The binder covers a long, mostly helical surface of the transcription and mRNA export factor ENY2, where hydrophobic patches are bordered by charged side chains. It is a 92-residue minibinder whose first helix makes most of the contacts, while the second touches both ends of the site.

Target sequence: MSSEEDKRAKRSQIVSTINARLTESGERDQLKELLRARLVECGWKDALTVHCEELIKRKGLEKMTIDDLVKEITPLGRSSVPETVRMELLQRIRKFLATSPQ

Starting binder: VSIEDIKEVVEEFFDVSLKMEIFEKLSRLIEKQAKKLFEKVEKLIEAGDDEEAKRELRKLLRLISMYKGLKKYIKKQKEKEEKKEKKEEKED

Folding the sequences together gives this model.
Amino acid sequence: MSSEEDKRAKRSQIVSTINARLTESGERDQLKELLRARLVECGWKDALTVHCEELIKRKGLEKMTIDDLVKEITPLGRSSVPETVRMELLQRIRKFLATSPQ
Amino acid sequence: VSIEDIKEVVEEFFDVSLKMEIFEKLSRLIEKQAKKLFEKVEKLIEAGDDEEAKRELRKLLRLISMYKGLKKYIKKQKEKEEKKEKKEEKED
Repeated sequence: MSSEEDKRAKRSQIVSTINARLTESGERDQLKELLRARLVECGWKDALTVHCEELIKRKGLEKMTIDDLVKEITPLGRSSVPETVRMELLQRIRKFLATSPQ
Repeated sequence: VSIEDIKEVVEEFFDVSLKMEIFEKLSRLIEKQAKKLFEKVEKLIEAGDDEEAKRELRKLLRLISMYKGLKKYIKKQKEKEEKKEKKEEKED
């Protein structure tokens, strides 16, 4: 097993531990609500609707599979989220970890 | 715990949470398009334009199949998240 695989396995374990703490504490649900609120504030649904309509015009729904739709629209949806939202989630998780006895 | 660890958690969270929001939005958009197409088929049948009605009906059936597939996908993802949460609670 290479040193690179050891580092990846260690990070995966740390990430899994963080996710478990978020779920157990209820913080994950609060993060979901925060994200939803920020998406409403920034007009994400309207931006996503524009992207979806452009994709449908370009490719036509009758020629696409569900997998094609997911692959095409997911990156557009992710890119439509302001960086400030990502930073806010990151800071929220940092604060949670710093103030929790774990 | 490093900043890179937290960034990975954030990206995982985005992957799951945004995907669900995107799928819900797509399902509503497809439903809206199916309703419009159904009305078009009704008008074509009334006008006696049977061949165009058949073509539009085939598109409608494909949209309905896509809608059902998206709803099934969304349900499957919600069940995975529920199982993961229950497993994490038991590990404490």

All structures and outcomes here are computed, not measured, so each verdict on binding is a prediction from a modeled interface. Substitutions always name binder residues, and each trial is compared with the template, the best design so far.

## Trial 1: L18V/E88D/E89I

In helix 1, L18 rests against target L39, W44, R78 and V81. In helix 2, E88 hydrogen-bonds to target T23, and E89 has no stable partner. The trio is predicted to boost binding greatly and becomes the template.

V18 keeps only target V81, while binder E21 and I22 gain target L39 and T74. D88 hydrogen-bonds to target S16, and I89 lies against target A20 and E24. A smaller residue at 18 may let the helix settle, but the added hydrophobic contact at 89 could matter as much.

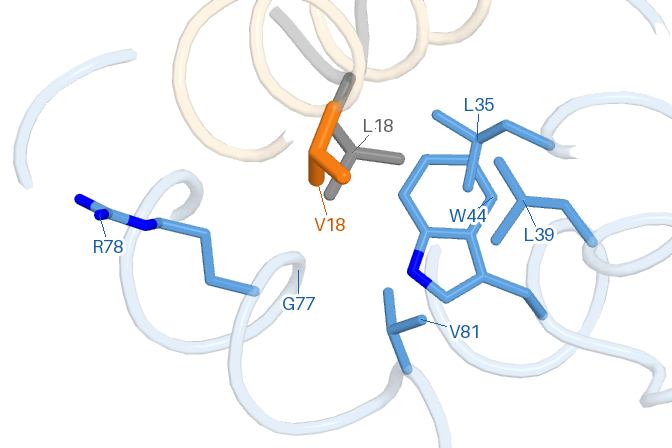
L18V is shown near target L39, W44, R78 and V81, with the old side chain gray, the new one orange and target residues blue. In every panel, a dashed line is a polar contact in that particular model; the description keeps to bonds found in a majority of the models.

## Trial 2: V9Q/D15I/M66V

V9 touches target V15 and I18, D15 forms a salt bridge with target R78, and M66 grazes the region around target M64. This design ranks far lower and is dropped.

Q9 hydrogen-bonds to target N19 but leaves V15, I15 meets target R78 without pairing its charge, and V66 touches target M64. A longer side chain may fit poorly at 9, though its effect is not isolated.

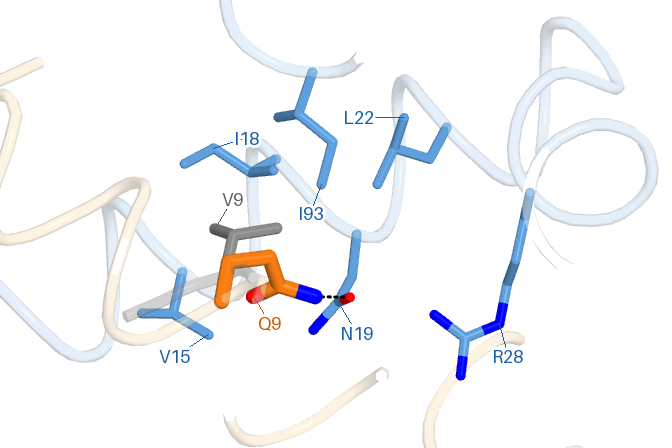
V9Q is shown beside target V15, I18 and N19.

## Trial 3: E12G/D15Y/L63I

E12 hydrogen-bonds to target N19, D15 pairs with target R78, and L63 leans on target L61. Together the substitutions are predicted to diminish binding sharply.

I63 preserves its contact, but G12 has none and Y15 only brushes target R78. Glycine also tends to destabilize helices, making position 12 a plausible culprit.

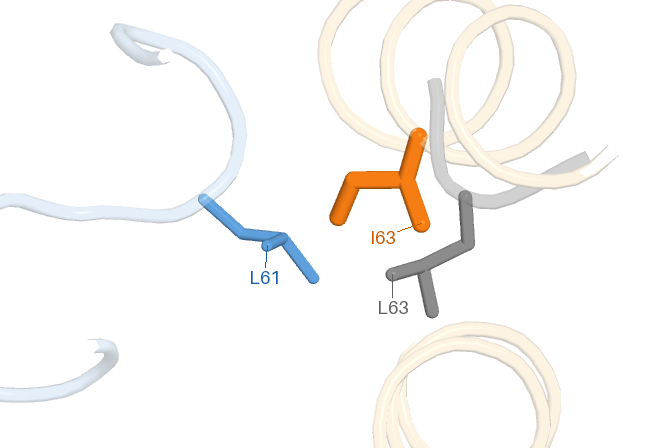
L63I is shown next to target L61.

## Trial 4: I3L/E4D/K7L

Near the binder's N-terminus, I3 touches target L90 and R94, E4 grazes R11, and K7 lies against L90. The ranking is essentially unchanged, so the template stays.

L3 largely withdraws, D4 makes a backbone hydrogen bond with target R11, and L7 still meets target L90. Leucine probably supplies what the hydrocarbon stem of lysine already offered.

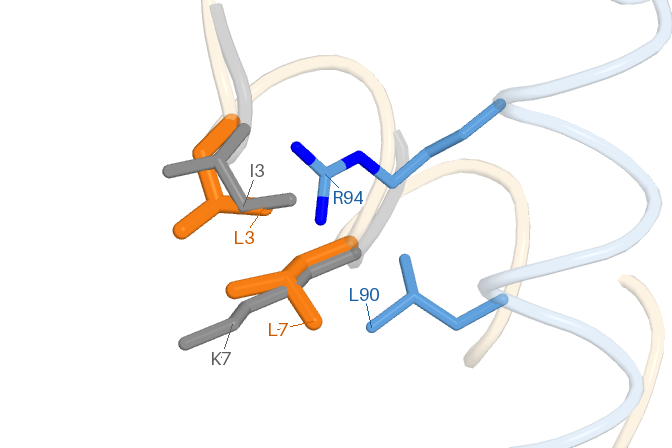
I3L and K7L are shown with target L90 and R94.

## Trial 5: E12Q/D88Q/I89F

E12 bonds to target N19, D88 bonds to S16, and I89 covers A20 and E24. The variant ranks lower.

Q12 retains its hydrogen bond, but Q88 touches only target A20, and F89 scarcely reaches target E24. The end of helix 2 seems to sit less snugly with these larger residues.

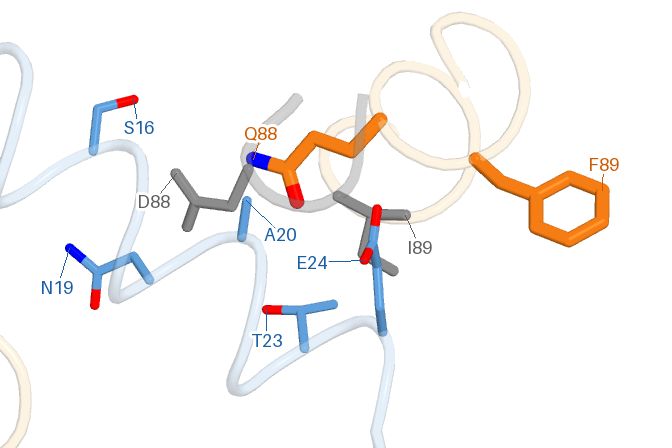
D88Q and I89F are shown near target S16, N19, A20 and E24, with the old binder laid onto the new pose.

## Trial 6: V9F/V10M/E11K

V9 contacts target V15 and I18, V10 contacts L89 and L90, and E11 forms a salt bridge with R86. The model predicts diminished binding.

F9 extends to target L22 and I93, and M10 shifts toward R86 and I93. K11 has no partner, and binder E12 loses target N19. Added bulk may displace the helix, and lysine may be repelled by the nearby arginine.

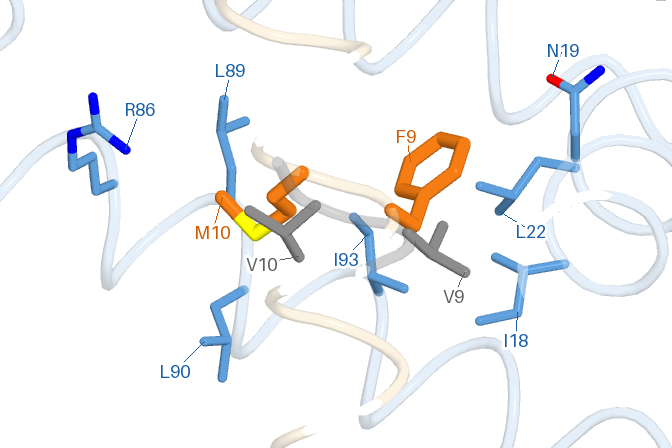
V9F and V10M are shown among target I18, L22, R86, L89 and I93.

## Trial 7: E21D/Y73F/E81R

E21 bridges to target R36 and K45 and lies against L39 and W44. In helix 2, Y73 skims target V70, and E81 skims target R28 and K32. The result ranks far below the template.

D21 keeps only target W44, F73 settles on target V70, and R81 finds no partner. Aspartate appears too short to span this site, while arginine brings positive charge toward an already basic patch.

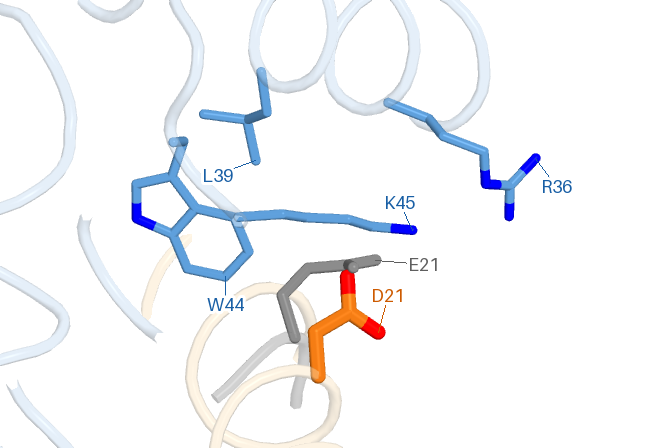
E21D is shown with target R36, L39, W44 and K45.

## Trial 8: V9A/F14M/G69Q

V9 sits against target V15 and I18, F14 against V81 and R86, and G69 hardly reaches I66. This combination ranks higher and is the new template.

A9 touches only target I18, M14 adds target R78 and L89, and Q69 meets target I66. Flexible methionine may fit its pocket better than a ring, and replacing glycine should steady helix 2. Their separate contributions are unknown.

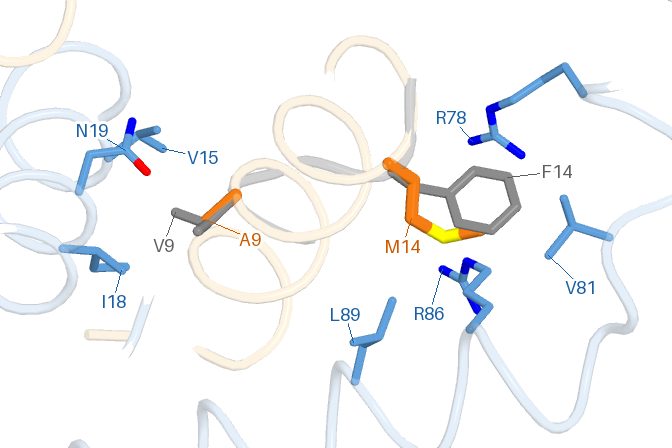
F14M and V9A are shown with target I18, R78, V81, R86 and L89.

## Trial 9: A9M/M14W/L29N

A9 touches target I18, M14 lies among R78, V81, R86 and L89, and L29 rests on C52. A large drop in binding is predicted.

M9 and W14 reach additional hydrophobic residues, but N29 makes only glancing contact, and binder E11 and E12 lose their bonds to target R78 and N19. Crowding is a reasonable inference: every enlargement at position 9 has come in a lower-ranked design.

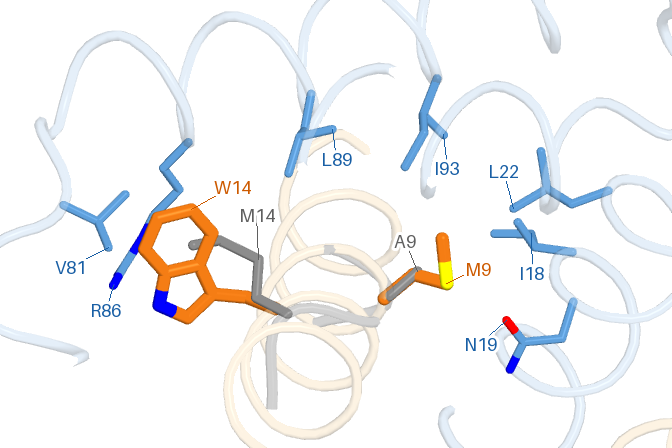
M14W and A9M are shown near target I18, L22, V81, R86 and L89.

## Trial 10: I6W/F13E/V16E

I6 nestles among target L90, I93, R94 and L97. F13 lies against target R28, L31, K32 and L89, and V16 grazes R28. The design falls far down the ranking.

W6 shifts toward target I18, L22 and F96, and nearby binder residues lose contacts. E13 forms a salt bridge with target R28 but gives up the ring's other partners, while E16 engages nothing. The charge pair probably cannot repay the lost hydrophobic burial, and tryptophan may add strain.

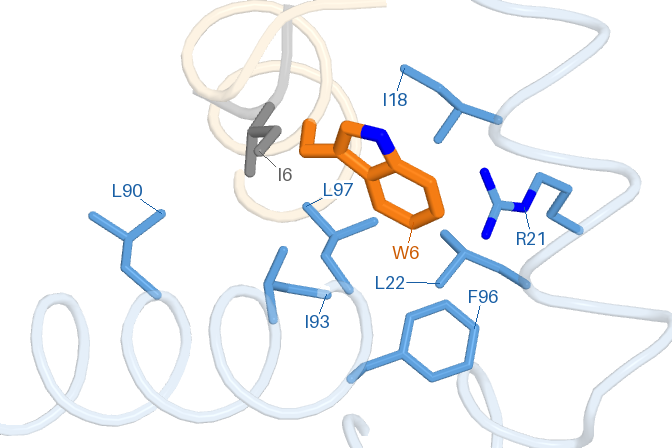
I6W is shown among target I18, L22, I93, F96 and L97.

## Trial 11: D5E/K19Q/L29F

D5 pairs with target R11 and touches I14, K19 has no steady partner, and L29 contacts target C52. These substitutions are predicted to boost binding and are carried forward.

E5 lies along target R11, I14 and V15 without the salt bridge. Q19 hydrogen-bonds to target T74 and R78, and F29 spreads over target T49, C52, E53 and I56. A neutral amide likely suits the arginine better than lysine does, and the ring may help too.

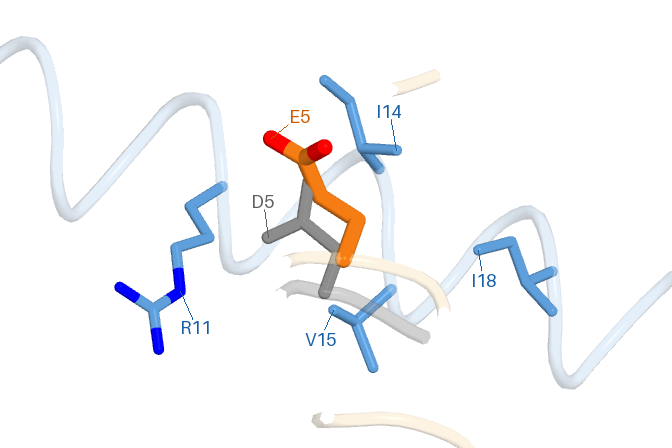
D5E is shown beside target R11, I14 and V15.

## Trial 12: V16I/S17P/F29L

V16 and S17 lie loosely near target R28, while F29 covers the patch around target C52. The variant ranks lower than the template.

I16 remains peripheral, P17 touches target K32, and L29 retains only target C52. The smaller footprint may cost something, but proline could also distort helix 1, and binder E12 again loses target N19.

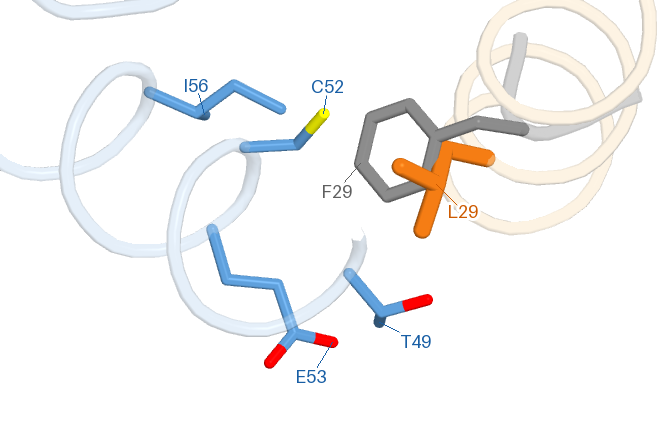
F29L is shown against target T49, C52, E53 and I56.

## Trial 13: D15K/E85I/D92A

D15 and E85 form salt bridges with target R78 and R28, respectively. The terminal D92 hydrogen-bonds to target T17 but sits near the like-charged target E24. Predicted binding holds about level, and the template is retained.

K15 keeps a backbone hydrogen bond with target R78, while I85 and A92 still touch target T23 and T17. Both salt bridges seem dispensable, unless relief of repulsion at 92 offsets their loss.

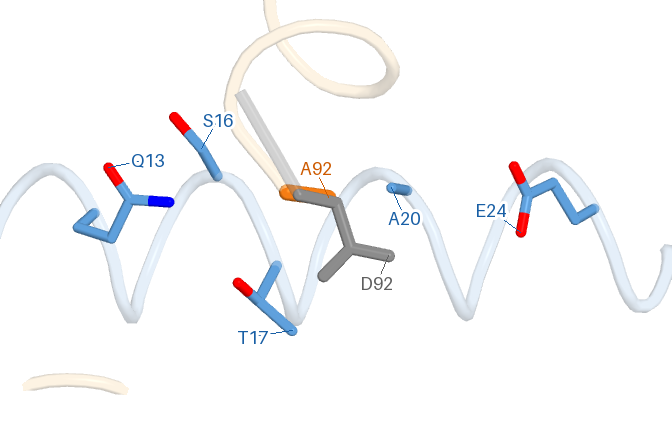
D92A is shown near target T17, A20 and E24.

## Trial 14: K59L/R62K/E91A

K59 touches target L61, R62 bonds to the backbone of target E62, and E91 bonds to target Q13 and S16. The ranking barely moves, and nothing is adopted.

L59 adds target E62, K62 bonds to the backbone of target E62 and M64, and A91 keeps only its backbone bond with target Q13. These edge positions appear tolerant.

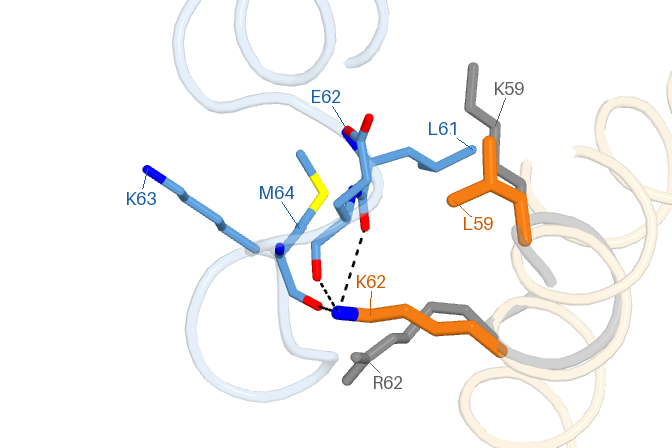
R62K and K59L are shown with target L61, E62 and M64.

## Trial 15: E11S/K25L/F29D

E11 pairs with target R86. K25 runs along target K45, L48 and T49, hydrogen-bonding to K45 and T49, and F29 covers target C52 and its neighbors. No appreciable change in binding is predicted, so the template stands.

S11 loses the salt bridge, L25 lies against target W44, K45 and L48, and D29 approaches the like-charged target E53. The contacts do not explain the even result. Leucine may compensate, but the ring at 29 is evidently not essential to the ranking.

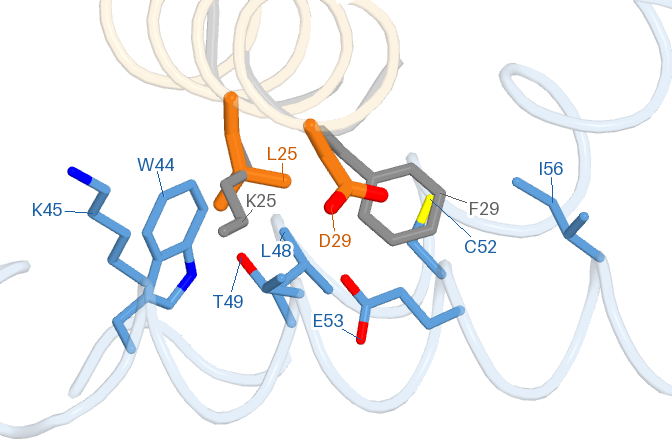
K25L and F29D are shown with target W44, K45, L48, C52 and E53.

## Trial 16: K25P/R28D/Y73L

K25 bonds to target K45 and T49, binder R28 has no stable contact, and Y73 bonds to target D67 while touching V70. This set is predicted to diminish binding.

P25 touches target W44 and K45, D28 stays unengaged, and L73 moves to target I66. Since leucine at 25 also gave up the hydrogen bonds, helix distortion by proline or loss of the tyrosine is the likelier cause.

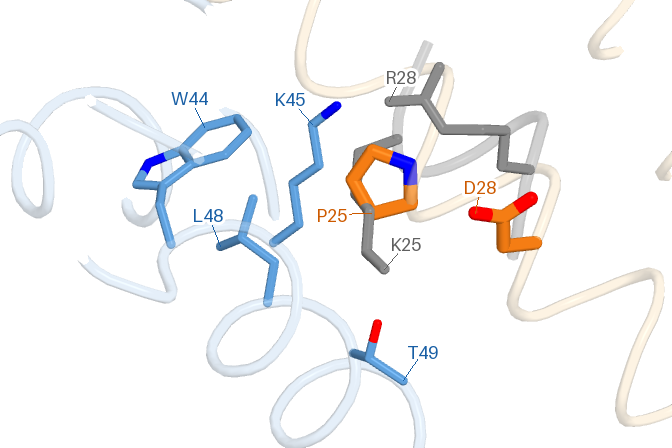
K25P and R28D are shown near target W44, K45, L48 and T49.

## Trial 17: D15K/E21L/L26I

D15 pairs with target R78, E21 pairs with R36 and touches L39 and W44, and L26 contacts L69, V70 and I73. The design ranks about even with the template and does not replace it.

K15 again keeps its backbone bond, I26 preserves its partners, and L21 lies against target L35, R36 and W44. Beside the result with aspartate, this suggests that position 21 depends more on hydrocarbon reach than on charge.

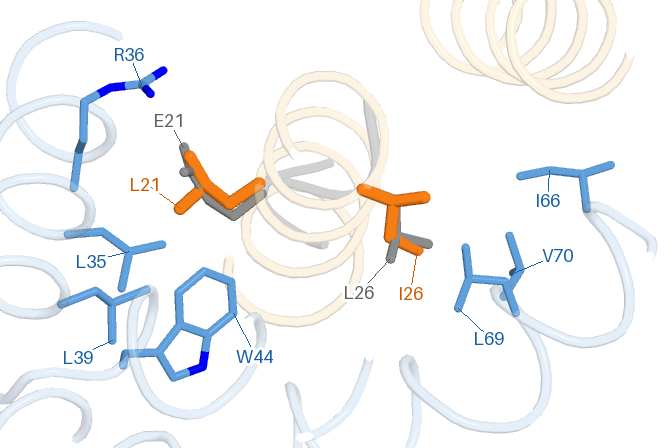
E21L and L26I are shown with target L35, R36, W44, L69 and V70.

## What the target favors

The best design comes from trial 11 and carries D5E/V9A/F14M/L18V/K19Q/L29F/G69Q/E88D/E89I. It ranks far above the start, with a confidently modeled interface.

Final binder: VSIEEIKEAVEEFMDVSVQMEIFEKLSRFIEKQAKKLFEKVEKLIEAGDDEEAKRELRKLLRLISMYKQLKKYIKKQKEKEEKKEKKDIKED

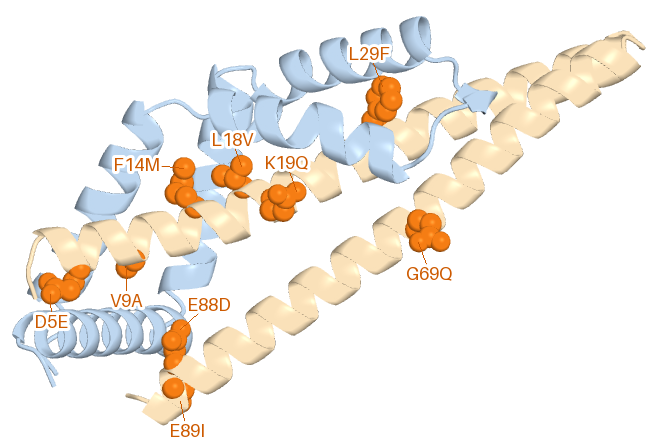
The final complex is shown with the target pale blue, the binder pale orange and side chains that differ from the start as orange spheres.

Because substitutions always came in groups, preferences at single positions are inferences. The predictions favor a hydrophobic face of modest bulk on helix 1. Binder I6 and V10 cover the patch around target L89, L90 and I93, F13 meets target L31, and I22 and L26 continue past target W44 and V70. Position 9 appears to want a small residue, 14 a flexible hydrophobic one and 18 a compact one.

Around that core, the predictions favor binder E12 facing target N19, Q19 facing target T74 and R78, and glutamate or leucine at 21. On helix 2, they favor Q69 and Y73 near target I66 and D67, and D88 and I89 near target S16 and A20. Phenylalanine at 29 is reasonable but not required, and the salt bridges from binder 11, 15 and 85 look negotiable.

Lower-ranked designs argue against bulk at 6, 9 and 14, charge in place of F13, aspartate at 21, arginine at 81, and glycine or proline within helix 1. Touching more of the target does not by itself improve predicted binding.